# Designing a nanobody against an enterobacterial cupin

A phenylalanine in a loop was the most distinctive residue of this site on a cupin from Enterobacteriaceae. Its aromatic ring offered a nonpolar surface, with a helix and a strand glutamate nearby. The binder was a nanobody of 113 residues. Every structure and binding outcome described here was computed, not measured.

Target sequence: MEINSVYRIAAGLEQVWQSRVLGAVGNSAIKVIKMGGEGIAAEAHDDFDELLLVLEGALPLVIDGRRFNLAAGDYCFVPKGAVHHVPAGSFGTLLLVDIRDAPLD

Starting nanobody: QVQLQESGGGLVQAGGSLRLSCAASGNVIGTGASGWYRQAPGKEREFVAAIMLLGNTEYADSVKGRFTISRDNAKNTVYLQMNSLKPEDTAVYYCASGNGKYWGQGTQVTVSS

Residues are numbered sequentially along each chain, not by an antibody scheme. In the starting model, that phenylalanine, F91, lay against binder Y37 and F47 from the framework and A50 and M52 from CDR2. CDR2 also reached target E56 and the helix carrying Y7, R8 and A11, while binder N99 in CDR3 met target A72. Each round was compared with the current lead, initially the starting nanobody.

## The helix and the aromatic loop

Round 1 made the substitution L54->D in CDR2, where the leucine had rested against target Y7 and R8. The calculation strongly disfavored it, and no reliable pose emerged. Although aspartate could in principle pair with arginine, the loss of nonpolar contact probably mattered more.

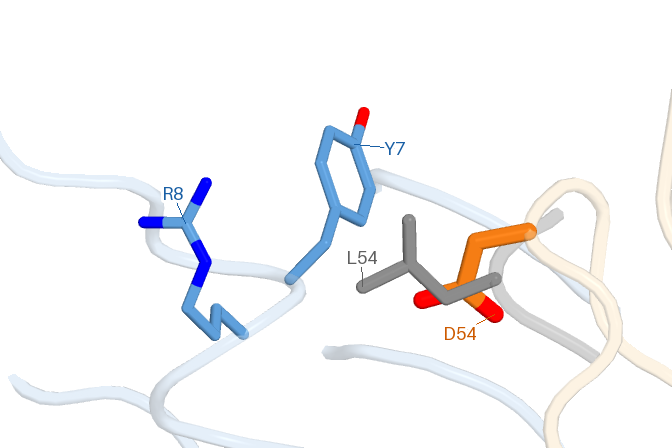
L54->D beside target Y7 and R8, with the old side chain in gray, the new one in orange and target residues in blue. These views use one predicted model apiece and draw its polar contacts as dashes; a bond that most other predictions lack is treated as absent in the text.

In round 2, A50->H replaced a CDR2 alanine whose methyl group touched target F91. Predicted binding was weaker, with the binder's placement uncertain. An imidazole ring may have needed more room than this spot offered.

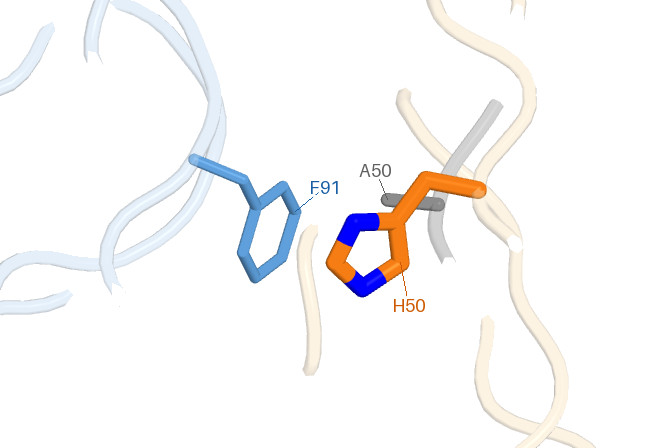
A50->H next to target F91.

Binder A33, in CDR1, only grazed target E56, G57 and F91 before round 3 introduced A33->D. This was heavily disfavored by the calculation and gave no dependable model. A carboxylate between a glutamate and an aromatic ring would plausibly suffer both repulsion and loss of hydration.

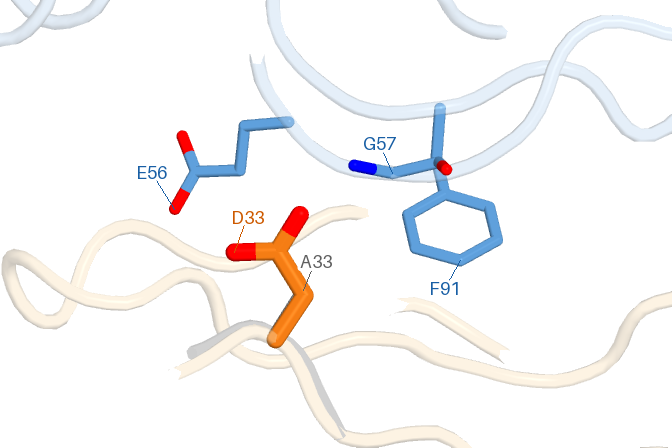
A33->D laid onto the earlier design's pose, with target E56, G57 and F91.

## CDR2 and the strand glutamate

Round 4 tested L53->R at a CDR2 residue whose backbone formed a hydrogen bond with target E56. Predicted binding was essentially unchanged, so the leucine stayed. The arginine kept that bond and lay against target Y7 and E56, while binder A33 settled against F91. A bond made through the backbone could explain why the side chain mattered little.

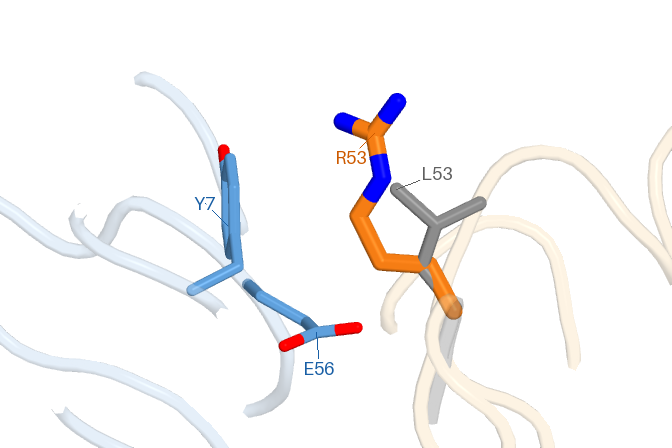
L53->R with target Y7 and E56.

With A50->V, round 5 returned to the alanine against target F91. The calculation disfavored the valine and could not place the binder reliably. Since valine is nonpolar, bulk seemed a better explanation than polarity for what it shared with histidine.

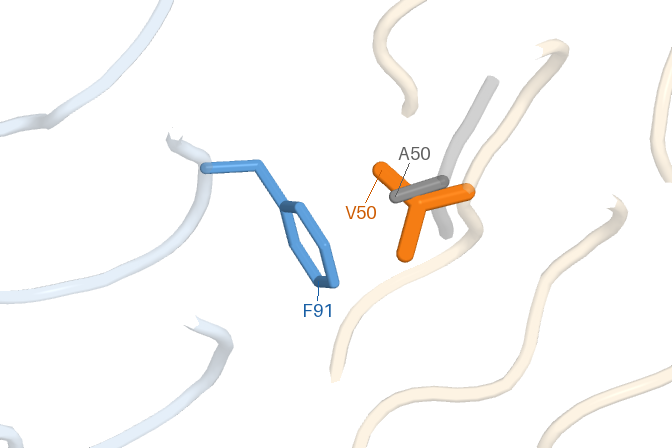
A50->V beside target F91.

## CDR2 along the helix

Binder N56, in CDR2, sat against target A11, and round 6 changed it by N56->I. Predicted binding became much weaker, and the pose was unresolved. Isoleucine might seem a natural partner for alanine, but its branched shape or the loss of the amide may have unsettled the binder's loop.

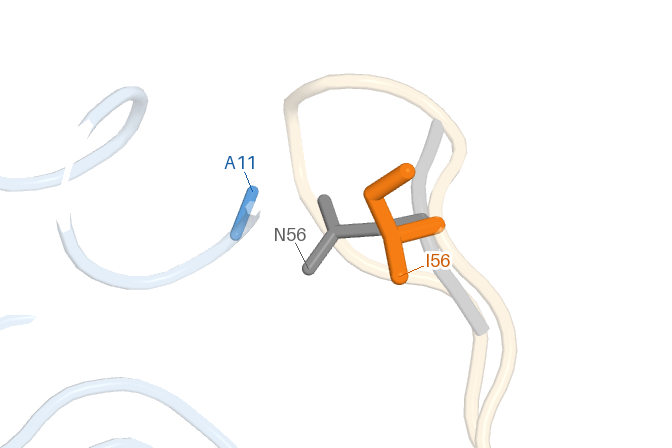
N56->I next to target A11.

Round 7 put an aromatic ring, L54->F, in place of the leucine against target Y7 and R8. The substitution was disfavored by the calculation, with no trustworthy pose. Phenylalanine kept the hydrophobic character, so its larger, flatter shape was the likely difficulty.

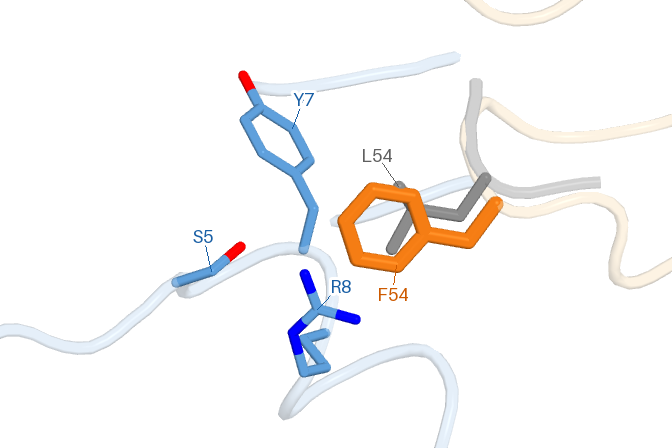
L54->F with target S5, Y7 and R8.

The same contact with target Y7 and R8 was probed by L54->V in round 8. The calculation neither favored nor disfavored it, and the current lead kept leucine. Valine still met Y7 but no longer lay against R8, suggesting that a compact aliphatic contact with the tyrosine was enough.

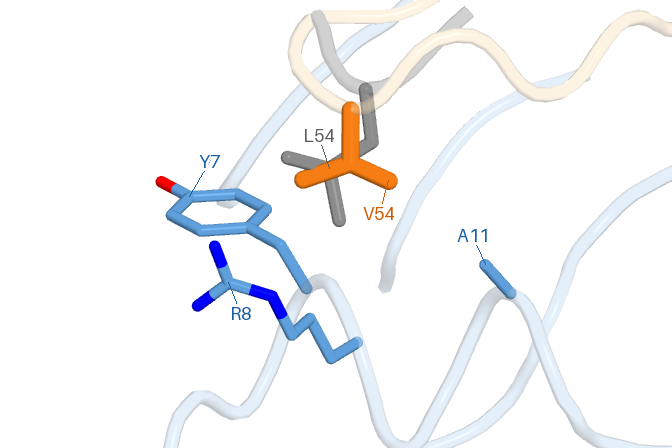
L54->V with target Y7, R8 and A11.

Round 9 reversed a charge in CDR2 with E58->R, where the glutamate had only brushed target V16, K34, M35 and F91. Predicted binding weakened, and no clear arrangement was found. A long cation may have crowded this margin or been repelled by K34.

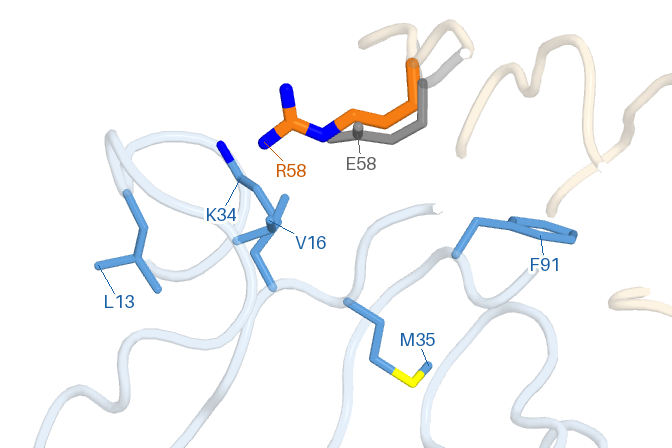
E58->R among target L13, V16, K34, M35 and F91.

In round 10, N56->R replaced the asparagine that touched target A11. The calculation disfavored it and left the docking in doubt. Both arginine and isoleucine had now fared worse, hinting that the position suited a small, neutral, polar residue.

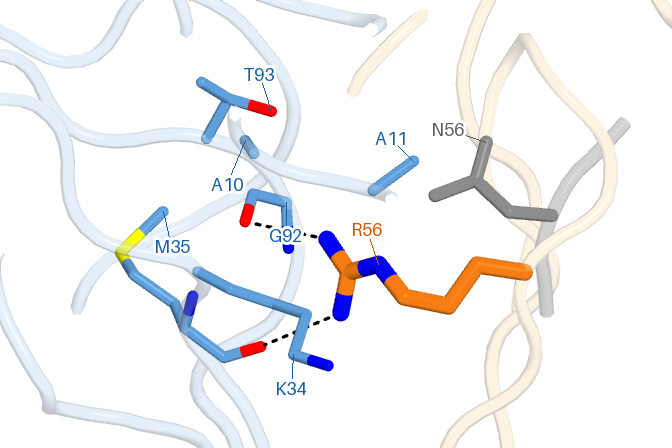
N56->R with target A10, A11, K34, M35, G92 and T93.

Round 11 brought L54->R to the leucine lying on target Y7 and R8. Weaker binding was predicted, without a dependable pose. Repulsion from R8 was possible, but the opposite charge had done even worse, so loss of the aliphatic fit was the more general explanation.

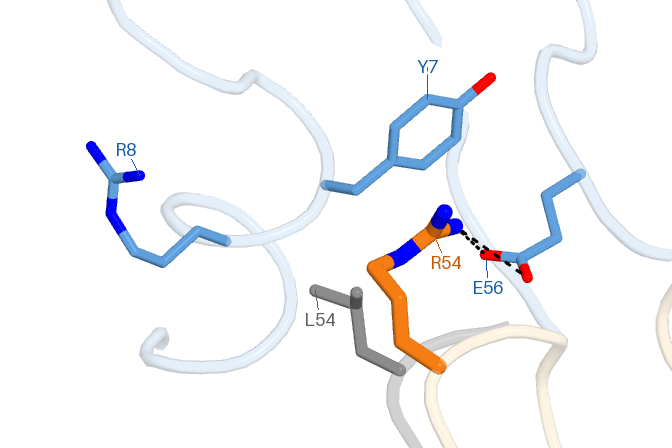
L54->R near target Y7, R8 and E56.

L54->T, in round 12, placed a small polar residue where leucine had met target Y7 and R8. It was strongly disfavored by the calculation, and the binder had no settled position. Threonine has nearly the shape of the tolerated valine, with a hydroxyl in place of one methyl, so the comparison pointed to a need for nonpolar surface.

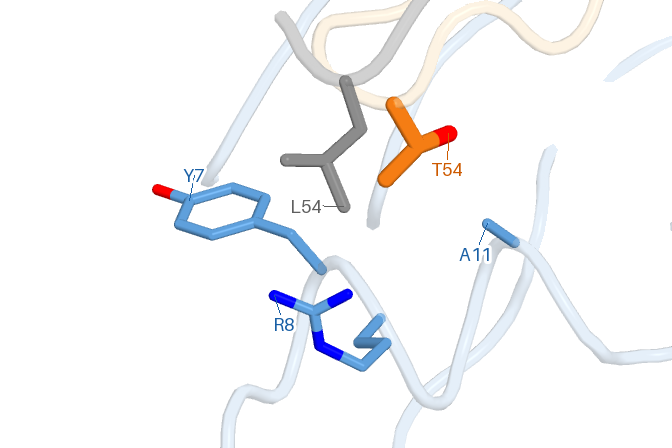
L54->T beside target Y7, R8 and A11.

## Around the phenylalanine and back to the helix

Round 13 enlarged the alanine touching target F91 with A50->L. Predicted binding was far weaker, and the model gave no credible pose. Histidine, valine and leucine had all scored below alanine, consistent with a tight space against the ring.

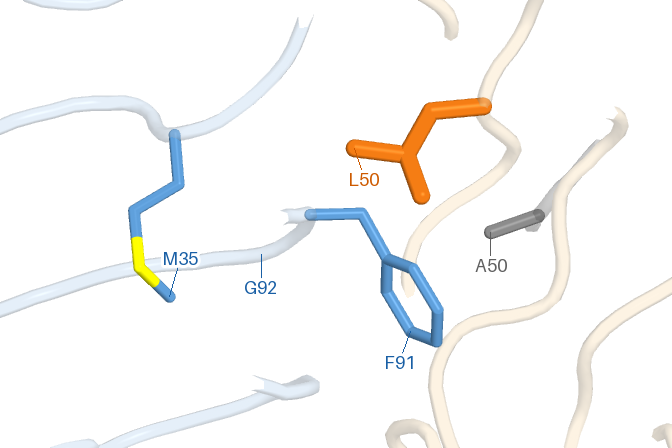
A50->L with target M35, F91 and G92.

In round 14, E58->S shortened the glutamate that skimmed target V16, K34, M35 and F91. The calculation favored it, and this variant became the current lead. The serine made only light contact with target S90 and F91, while binder Y37 lost its packing on F91 and binder M52 its packing on G92. Those contacts did not explain the gain. Given the arginine result, relief from a long, charged side chain was a reasonable guess.

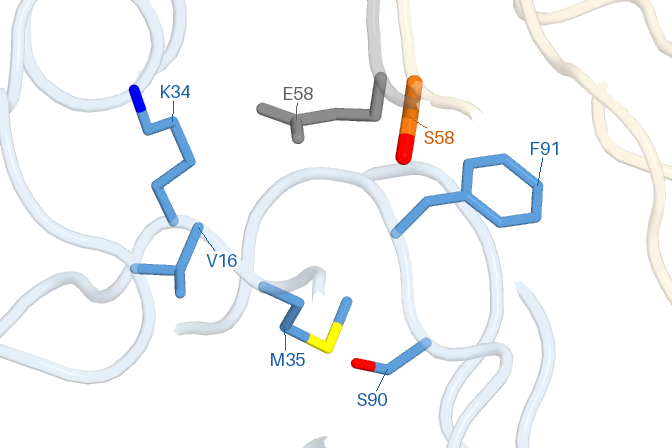
E58->S with target V16, K34, M35, S90 and F91.

Working from the S58 design, round 15 applied L54->Q to the leucine against target Y7 and R8. Predicted binding fell sharply, with no reliable pose. Glutamine is neutral and close to leucine in size, which again suggested that polarity was poorly tolerated here.

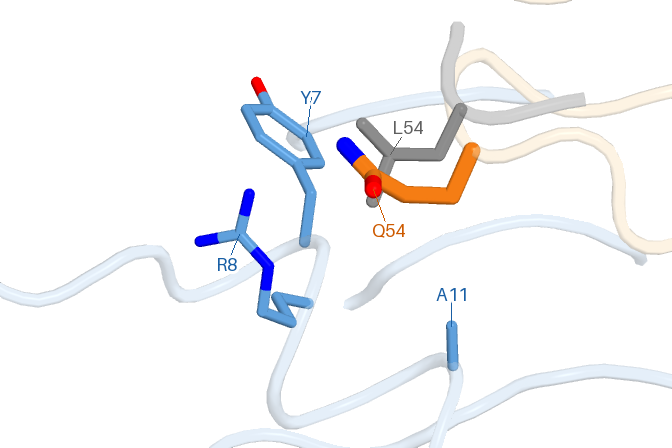
L54->Q with target Y7, R8 and A11.

## The CDR3 edge

Binder G100, in CDR3, had no consistent contact with the target when round 16 made G100->L. Predicted binding was much stronger, and the design carrying both S58 and L100 became the current lead. The leucine packed against target F91. It probably covered nonpolar surface that glycine had left open, reaching the ring from a position with room for a side chain.

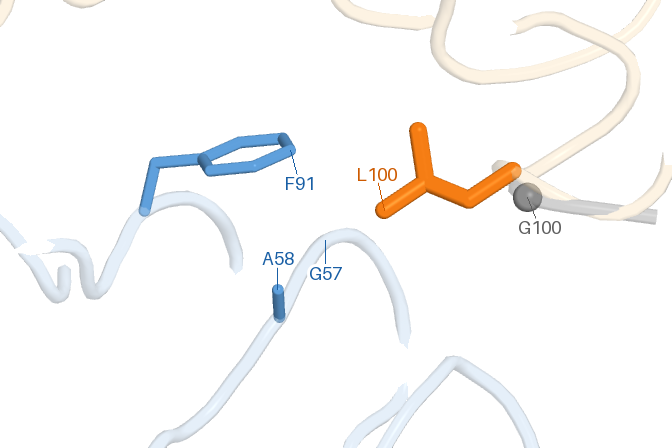
G100->L with target G57, A58 and F91.

## CDR2 from the helix to the strand

Round 17 repeated N56->I on this new background, where the asparagine still touched target A11. The calculation strongly disfavored it again. This time a pose was obtained, with isoleucine against A11 and binder M52 regaining contact with target G92. The contacts did not account for the loss, though the repeat supported a preference for asparagine.

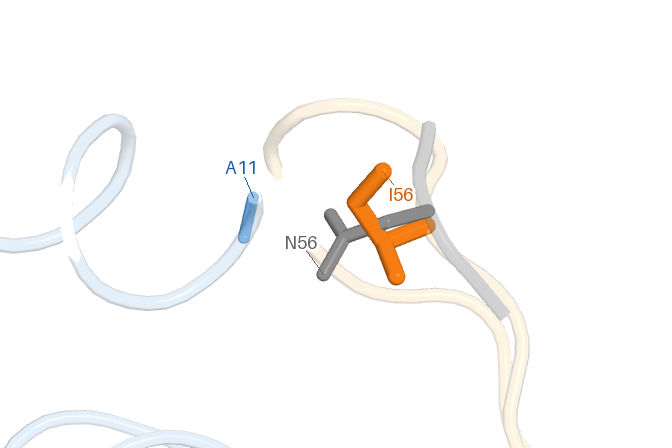
N56->I beside target A11.

Binder M52, in CDR2, lay against target E56 and F91, and round 18 tried M52->K. Much weaker binding was predicted, and the placement became uncertain. Lysine might have paired with E56, but burying its charge beside F91 probably cost more than that pairing could return.

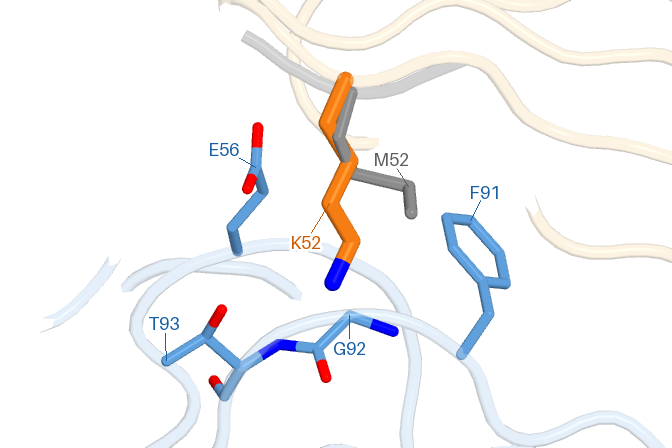
M52->K laid onto the earlier design's pose, with target E56, F91, G92 and T93.

Round 19 revisited L53->R, at the residue whose backbone was hydrogen bonded to target E56. Predicted binding stayed about level, and the substitution was not carried forward. Arginine preserved the bond, touched target Y7 and E56, and now formed a salt bridge with E56. The cost of taking both charges out of water may have offset their attraction.

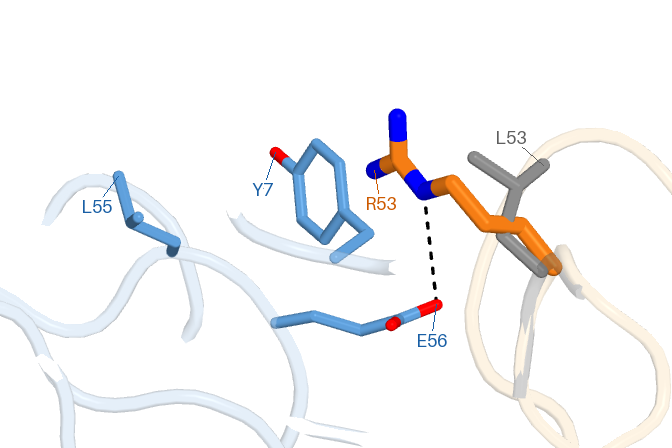
L53->R with target Y7, L55 and E56.

## What the target asks of a binder

The best design overall carried E58->S/G100->L. Its predicted binding was far stronger than that of the starting nanobody, although the modelled interface was only moderately confident.

Final nanobody: QVQLQESGGGLVQAGGSLRLSCAASGNVIGTGASGWYRQAPGKEREFVAAIMLLGNTSYADSVKGRFTISRDNAKNTVYLQMNSLKPEDTAVYYCASGNLKYWGQGTQVTVSS

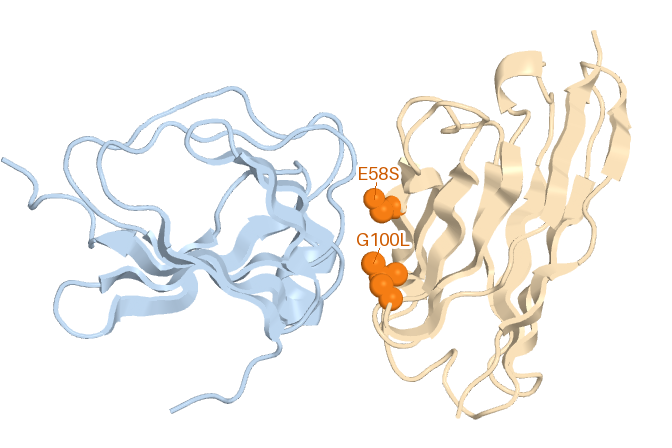
The whole final complex, with the target in pale blue, the binder in pale orange and the side chains changed by E58->S/G100->L as orange spheres.

The predictions favored a nonpolar surround for target F91, supplied by binder F47, A50, M52 and L100. Size had to suit the position: leucine improved on glycine at 100, whereas every larger residue tried at 50 did worse than alanine. At the nearby margin, binder position 58 did better with small, neutral serine than with glutamate or arginine.

Against the target helix, the calculations favored leucine or valine at binder position 54, facing Y7, and asparagine over isoleucine or arginine at 56, facing A11. Binder position 53 held target E56 through its backbone and accepted either leucine or arginine. The contacts of binder F47 with target G89 and F91 and of binder N99 with target A72 went untested, as did the like-charge approach of binder D61 to target E38.

The predictions argued against added bulk at binder position 50, polar, charged or aromatic residues at 54, aspartate at 33 and lysine at 52. None of the charges introduced improved predicted binding, even when a salt bridge formed. The calculations instead favored well-fitted nonpolar side chains against target F91 and Y7.